Researcher: How does a nanobody grip a site where glycine-rich loops offer mostly backbone, next to exposed hydrophobic side chains and charged arginines? That is the problem posed by TV0719, an uncharacterized protein from Thermoplasma volcanium.

The target sequence is: MVSFSYKGNLIEIIEGDITDVNCEAIVNAANPSLMGGGGVDGAIHLKGGKTIDLECAELRRTKWPKGLPPGEADITSGGKLKAKYVIHTVGPIYRGQEEDAETLYSSYYRSLEIAKIHGIKCIAFPAISTGIYGYPFEEASVIALKAVTDFLSNKEGYIIKFVLYGQARYQTFVSLASDFLMAYNP

The starting nanobody, numbered sequentially along its chain, is: QVQLQESGGGLVQAGGSLRLSCTTSGFTFYNALISWFRQAPGEEREFVGAIILVSDGTDYADSVKGRFTISRDNAKNTFYLQMNSLKTEDTAVYYCAAHVDDEFGSEYPTEYWGQGTQVTVSS

The two are predicted to dock like this:
């Protein structure tokens, strides 16, 4: 685990499974249906159990009858997870277009806005869109760091965790974060 | 072994239609993205469209949106690219690709590519 201080906030980088992380909220890399999938989404629905499934179905019935749009976020309870809440967000499928970066930024930023509205100060993120959605990992990581640091720029007391699956992704993210945050926090 | 095979390419007049097929073998489709790309001579490969298998969600490049449609036939392990209102600018080699993740934890998704099929749109 590697930690950085940023304007009275803590940014932590962790190798592991996001479903095991100790934080008030974890972020799910969801699809627009909110009804589960593979990867992080599959693990969250499996380990969180029926409560998450039912609450996602309720969001689909009431707030998001056409699905959760890419770049948006919403919240459920954590069900059987360690986390008290799950914040579901939909990242972009990578097309190689400028709009992809804007949508990915929004996925992170909207998730943080949802956390703020609910008084949540500890939020853990997976690497959104970097699985089968095909977003190049290094580009996505820089966008994630930008969105989080923009959100934190006038706030304090937050703990933001980036949870990377696998040693190679973890080491790459640590290197990018070191360069990114040292440029702003010499 | 995972294999992708494109077919259905050929010569077609502008304004016409063509359907490409991508037949898959060697795995069951749980957590995958199936994409179509194209490459014209001297150009970089460009995204055409994709389908997410768990939700059937689709996305398309702006240049083909409204003209091209991705569908699938699970019984045949086949994905289709229906191309309507074809333009000479659509002339390219078309590739299907799969981005496949292991259940619960591929560090990086595995990428598989077909051999490509030529589409030529004459004026």
């Amino acid at each position: 685990m590697v930690s950085f201080s940023y304007k009275g906030n803590l940014i932590e980088i962790i190798e592991g499974d996001i479903t095991d992380v100790n934080c008030e909220a974890i972020v799910n890399a969801a699809n627009p249906s909110l009804m589960g999938g593979g990867g992080v989404d599959g693990a969250i629905h499996l380990k969180g159990g029926k409560t998450i499934d039912l609450e996602c179905a309720e969001l689909r019935r009431t707030k998001w009858p056409k699905g959760l749009p890419p770049g948006e976020a919403d919240i459920t309870s954590g069900g059987k997870l360690k986390a008290k809440y799950v914040i579901h967000t939909v990242g972009p499928i990578y097309r190689g277009q400028e709009e992809d970066a804007e949508t990915l930024y929004s996925s992170y930023y909207r998730s943080l806005e949802i956390a703020k509205i609910h008084g949540i100060k500890c939020i853990a993120f997976p690497a959104i869109s970097t699985g089968i959605y095909g977003y190049p990992f290094e580009e996505a990581s820089v966008i994630a760091l930008k969105a989080v640091t923009d959100f934190l720029s006038n706030k304090e007391g937050y703990i933001i965790k980036f949870v990377l699956y696998g040693q190679a992704r973890y080491q790459t993210f640590v290197s990018l974060a070191s360069d990114f945050l040292m440029a702003y926090n010499p | 072994q995972v294999q992708l095979q494109e077919s259905g390419g050929g010569l077609v007049q502008a304004g016409g239609s063509l359907r490409l097929s991508c037949t898959t073998s060697g795995f069951t489709f749980y957590n995958a993205l199936i994409s179509w790309f194209r490459q014209a001579p001297g150009e970089e490969r460009e995204f055409v469209g994709a389908i997410i298998l768990v939700s059937d969600g689709t996305d398309y490049a702006d240049s083909v949106k409204g003209r091209f449609t991705i569908s699938r036939d699970n019984a045949k392990n086949t994905f289709y690219l229906q191309m309507n209102s074809l333009k000479t600018e659509d002339t390219a080699v078309y590739y299907c690709a799969a981005h496949v993740d292991d259940e619960f934890g591929s560090e990086y998704p595995t990428e598989y590519w077909g051999q490509g099929t030529q589409v030529t749109v004459s004026s």

Modeller: The structures and each shift in binding are computed predictions, unconfirmed by experiment. At the start, CDR1 and CDR2 lie against target G37, G38, I93, I132 and Y133. Binder D59 pairs with target R95, and CDR3 runs past target I132 to R169.

Researcher: The first round is V54Q+H99Y+Y108E, across CDR2 and CDR3. What happens?

Modeller: The modelled interface deteriorates. Binder V54, H99 and Y108 originally touch target G37, I132 and R169, respectively. The variant cannot be placed reliably, so no single substitution can be blamed.

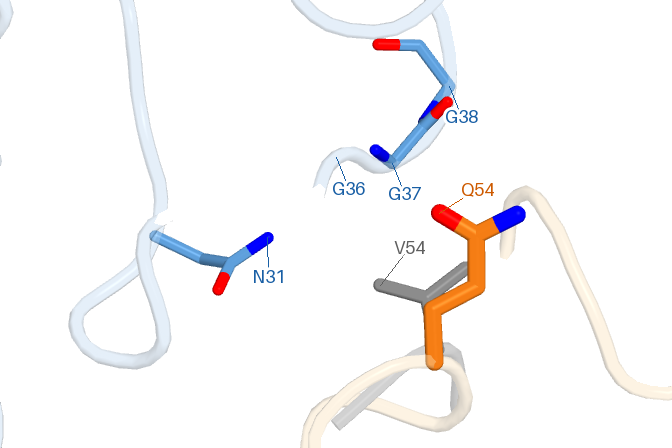
V54Q, with the old side chain gray, the new one orange, and target N31 and G36 to G38 blue. The close-ups each come from a single predicted structure, whose polar contacts are dashed; the text goes by what most predictions agree on, which may be fewer bonds.

Researcher: What about F104L in CDR3?

Modeller: Predicted binding is about the same. The phenylalanine only grazes target Y165, while leucine rests on the target's helical A43 and L46. These new contacts bring no clear advantage, and the starting design stays.

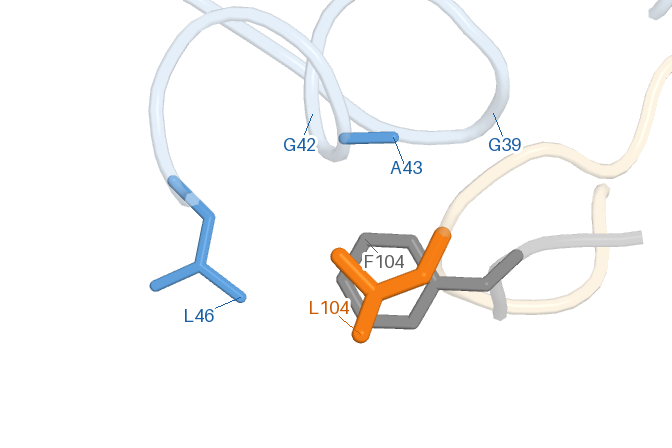
F104L beside target G39, G42, A43 and L46.

Researcher: And E107D, a shorter acid in the same loop?

Modeller: The modelled interface holds level. Glutamate lies along target G166, A168 and R169 and hydrogen-bonds to the A168 backbone. Aspartate gives up the first two residues for a salt bridge with R169, perhaps an even trade, and is not kept.

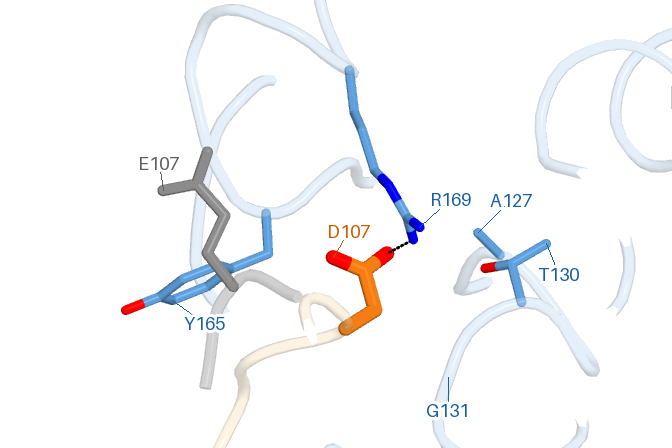
E107D near target Y165 and R169, with the old binder laid onto the new pose.

Researcher: How does V100W in CDR3 fare?

Modeller: It brings a large predicted loss. Valine scarcely reaches target I132, and with tryptophan no dependable binding arrangement emerges. The bulky ring may disturb the loop's shape.

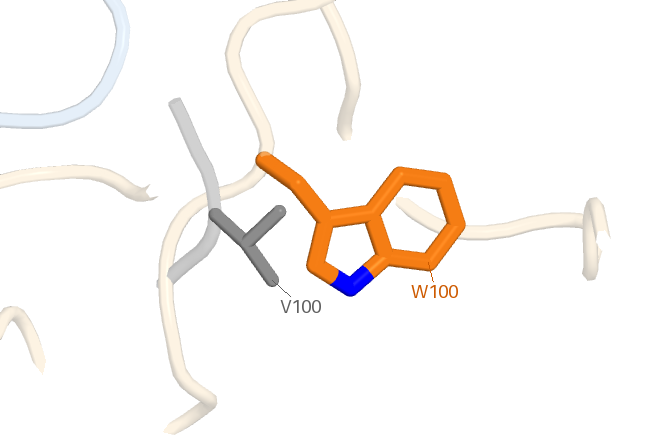
V100W, with no target residue close enough to be drawn.

Researcher: Next door, what does H99V do?

Modeller: It is predicted to impair binding. Histidine sits against target I132, and a short, branched valine may not replace that ring, though the variant's placement is too uncertain to tell.

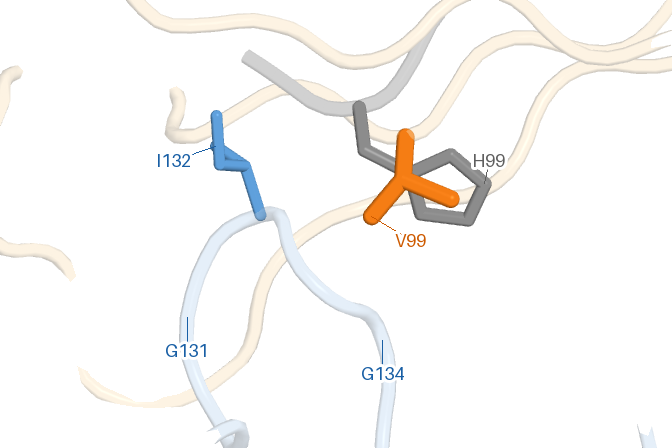
H99V near target G131, I132 and G134.

Researcher: What follows from D59Q in CDR2?

Modeller: A predicted loss. Neutral glutamine cannot reproduce aspartate's salt bridge with target R95. That may contribute, but there is no trustworthy pose to show the cause.

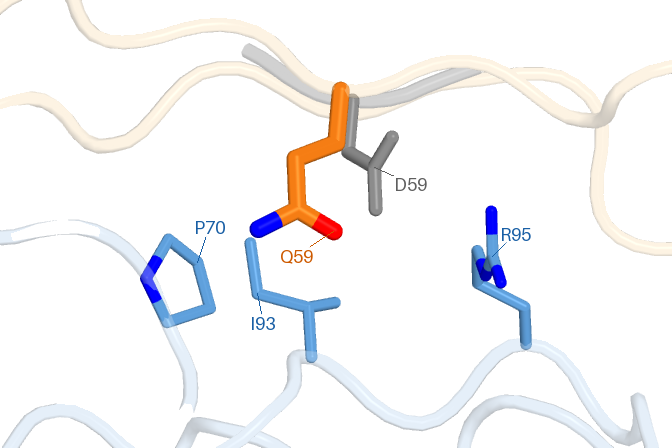
D59Q near target P70, I93 and R95.

Researcher: Suppose all three CDRs change, with N31T+D59E+G105L?

Modeller: The modelled interface deteriorates sharply. Beforehand, binder N31 touches target G38 and I132, binder D59 pairs with target R95, and binder G105 skims target Y165. Losing glycine could restrict CDR3, but the new contacts are unresolved and the effects inseparable. The starting design remains the best design so far.

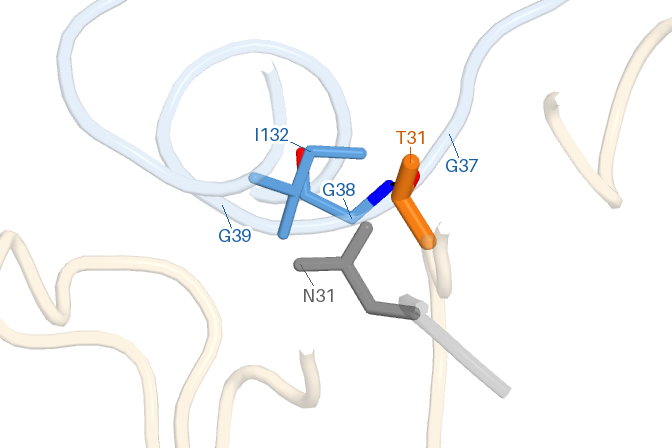
N31T beside target G37, G38, G39 and I132.

Researcher: What does Y108E do alone?

Modeller: It is predicted to improve binding, and is carried forward. Tyrosine leans on target R169, whereas glutamate only brushes it. Binder D62 and S106 gain contacts with target Q97 and Y165, while binder E107 loses its hold on R169. An acid near arginine may be favorable, but the contacts do not clearly explain the gain.

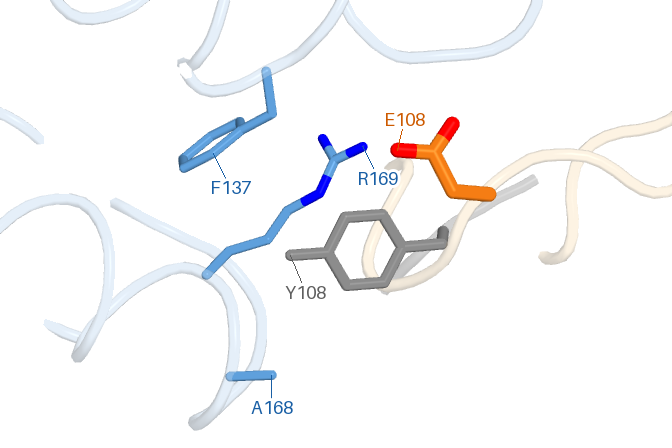
Y108E near target F137, A168 and R169.

Researcher: On that background, what about I52D+D101N+F104L in CDR2 and CDR3?

Modeller: The modelled interface improves greatly, making this the best design so far. At binder position 52, isoleucine's contacts with target I93 and Y133 give way to an aspartate that both touches and hydrogen-bonds to Y133, whose hydroxyl suits a carboxylate. Binder N101 eases away from target I132, and L104 meets target G42 and A43, where phenylalanine met A43 and Y165. All three substitutions are kept, and the credit belongs to the set.

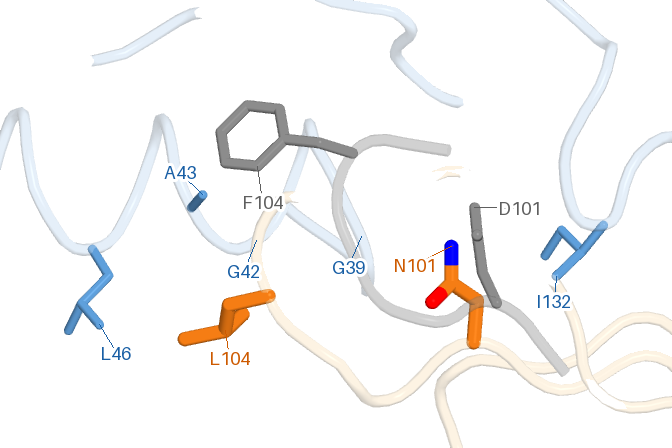
F104L and D101N near target G39, G42, A43 and I132, with the old binder laid onto the new pose.

Researcher: How about E103L+L104T+E107V, all in CDR3?

Modeller: Together they are predicted to impair binding. Binder position 103 loses its hydrogen bond to target Y165, which leucine's side chain cannot make, and 104 leaves target G42 and A43. Position 107 shifts from target V40 to Y165 and R169, apparently without compensating.

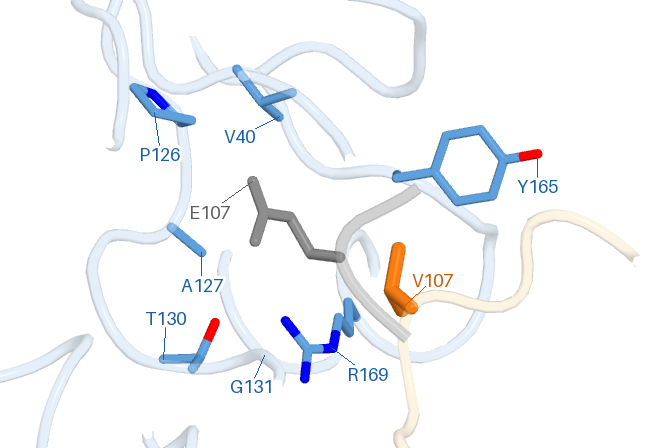
E107V among target V40, A127, Y165 and R169.

Researcher: And E107D on the present background?

Modeller: There is no clear predicted change. Glutamate here touches target V40, while aspartate hydrogen-bonds to target T130 and forms a salt bridge with R169. Binder E108 loses its own bridge to that arginine, so the acids may simply swap roles. E107 stays.

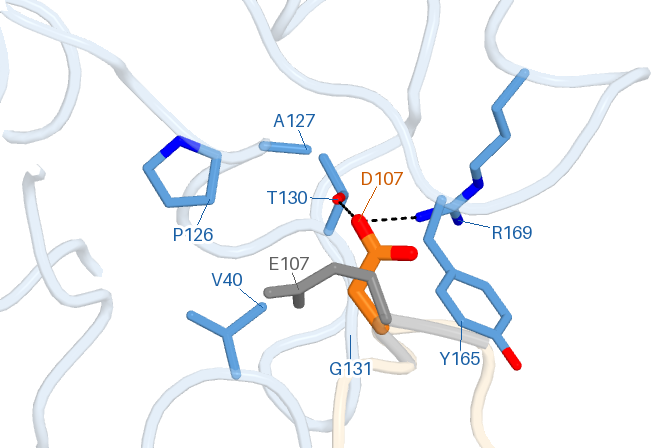
E107D among target V40, T130 and R169.

Researcher: What comes of G57Y in CDR2?

Modeller: A predicted gain, and it joins the best design so far. Glycine makes no lasting contact, but tyrosine reaches target P32, P70, I93 and Y133. Those rings and the isoleucine form a largely nonpolar patch, so the benefit probably comes from covering it with an aromatic side chain. Binder A50 also picks up target I93.

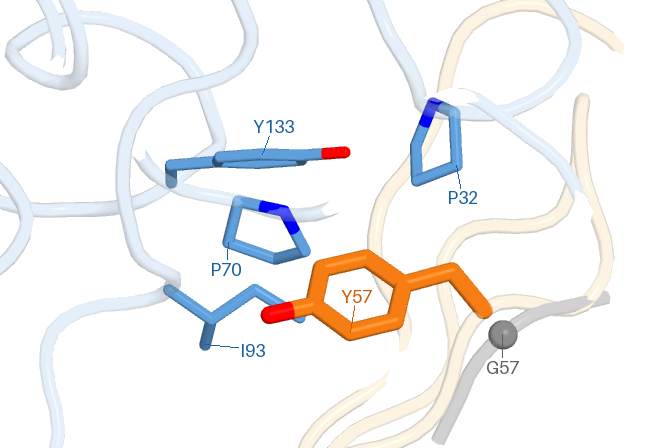
G57Y beside target P32, P70, I93 and Y133.

Researcher: Nearby, what does S55D do?

Modeller: The modelled interface deteriorates. Both side chains touch target N31 and S33, and aspartate even adds a hydrogen bond to the S33 backbone. However, binder V54 loses target N31, and binder E107 loses a backbone hydrogen bond to target R169. Those losses, or the cost of stripping water from a charge, may outweigh the new bond.

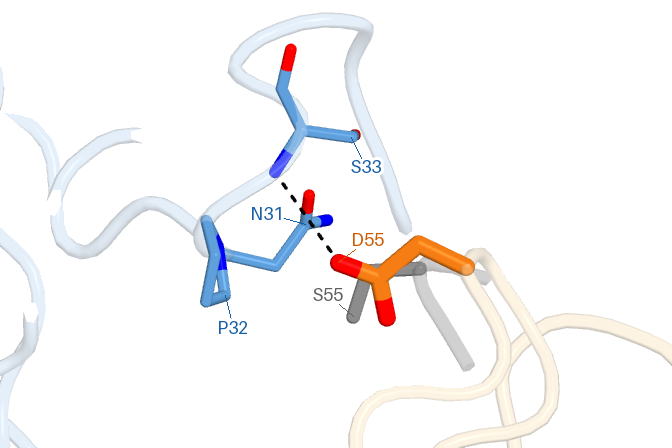
S55D beside target N31, P32 and S33.

Researcher: What about a round with V54L+N101T+E103T?

Modeller: It gives a predicted loss. Binder position 54 moves from target N31 to G37, and T101 settles against target G39, which asparagine only grazed. Binder T103 lacks glutamate's hydrogen bond to target Y165. Both sets that replace E103 thus lose that bond and fare worse, although neither isolates it.

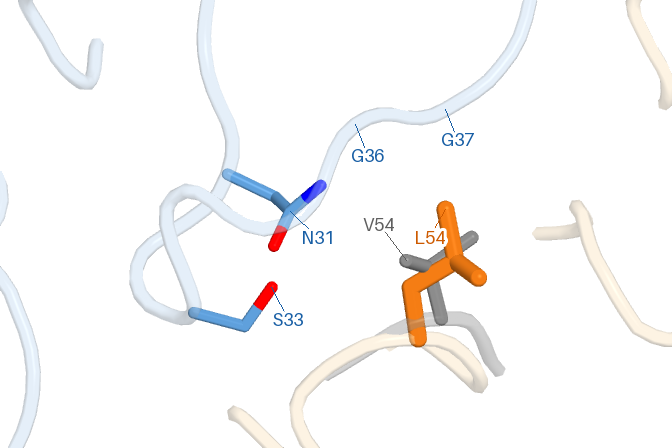
V54L near target N31, S33, G36 and G37.

Researcher: Returning to binder position 52, what does D52M do?

Modeller: It is predicted to impair binding. Methionine lies against target I132 and Y133 but drops the hydrogen bond to Y133, and binder N31 loses its bond to the target G38 backbone. This suggests that a polar partner for the tyrosine matters more here than extra hydrophobic contact.

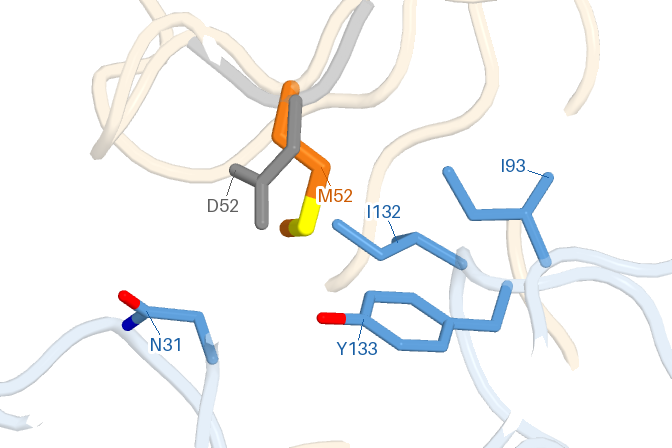
D52M near target N31, I93, I132 and Y133.

Researcher: And E108W in CDR3?

Modeller: The modelled interface is comparable, so E108 stays. Tryptophan replaces the salt bridge to target R169 with packing against it, as aromatic rings often do with arginine. Charge therefore seems dispensable here, despite the earlier advantage of glutamate over tyrosine.

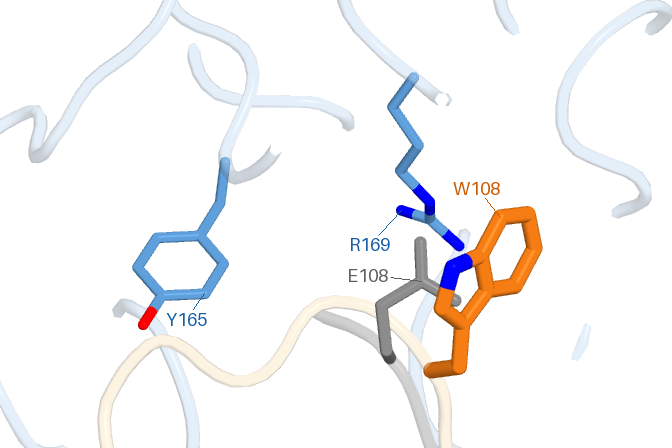
E108W beside target Y165 and R169.

Researcher: How does D59S+E107M+P109Y compare?

Modeller: Predicted binding hardly moves, and the set is not adopted. Binder positions 59 and 107 give up salt bridges to target R95 and R169, with serine touching target I93 and methionine V40 and Y165. Binder Y109 keeps proline's contacts with target G131 and I132. New hydrogen bonds from binder Y57 and H99 to the target backbone may offset the losses.

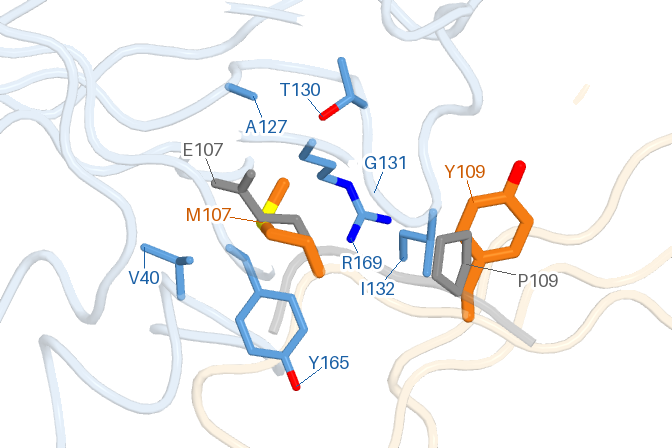
E107M and P109Y near target V40, G131, I132, Y165 and R169.

Researcher: What about E107F alone?

Modeller: The prediction is essentially unchanged, and glutamate is retained. Phenylalanine gives up polar bonds to target A127 and R169, keeps target V40 and adds G39 and Y165. Nonpolar contact seems able to stand in for those bonds.

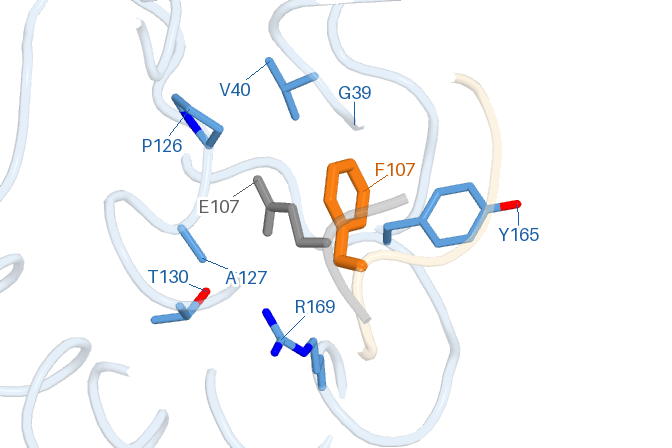
E107F among target G39, V40, A127, Y165 and R169.

Researcher: Which design is best overall?

Modeller: The one carrying I52D+G57Y+D101N+F104L+Y108E, which has a confidently modelled interface and a large predicted gain over the start.

Its sequence is: QVQLQESGGGLVQAGGSLRLSCTTSGFTFYNALISWFRQAPGEEREFVGAIDLVSDYTDYADSVKGRFTISRDNAKNTFYLQMNSLKTEDTAVYYCAAHVNDELGSEEPTEYWGQGTQVTVSS

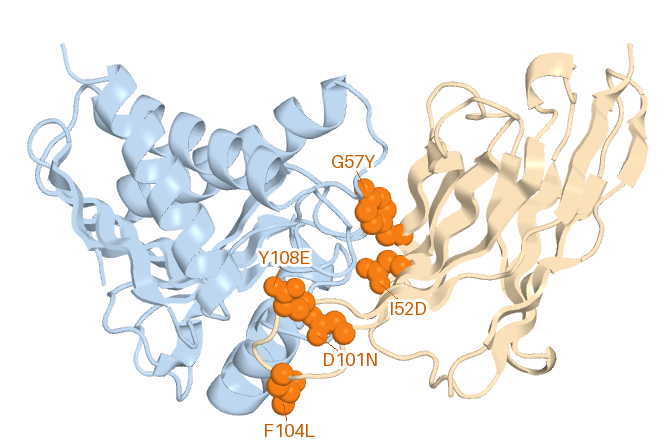
The final complex, with the target pale blue, the binder pale orange and side chains that differ from the start as orange spheres.

Researcher: So what does this target want from a binder?

Modeller: In CDR2, the predictions favor an aromatic residue at 57 to cover target P32, P70, I93 and Y133, and a small hydrogen-bond acceptor at 52 for Y133. Binder L33 and F47 extend the hydrophobic cover. Aspartate at 59 suits target R95 better than glutamine does, though serine is tolerated in one combination.

In CDR3, they favor histidine at 99 against target I132 and glutamate over tyrosine at 108, near target R169, with tryptophan comparable to glutamate. Position 107 accepts either acid or phenylalanine. More tentatively, they favor keeping binder E103 for target Y165, L104 against the target helix, and binder N31 and G105 for hydrogen bonds to the glycine-rich backbone.

They disfavor tryptophan's bulk at binder position 100 especially, along with valine at 99, methionine at 52 and aspartate at 55.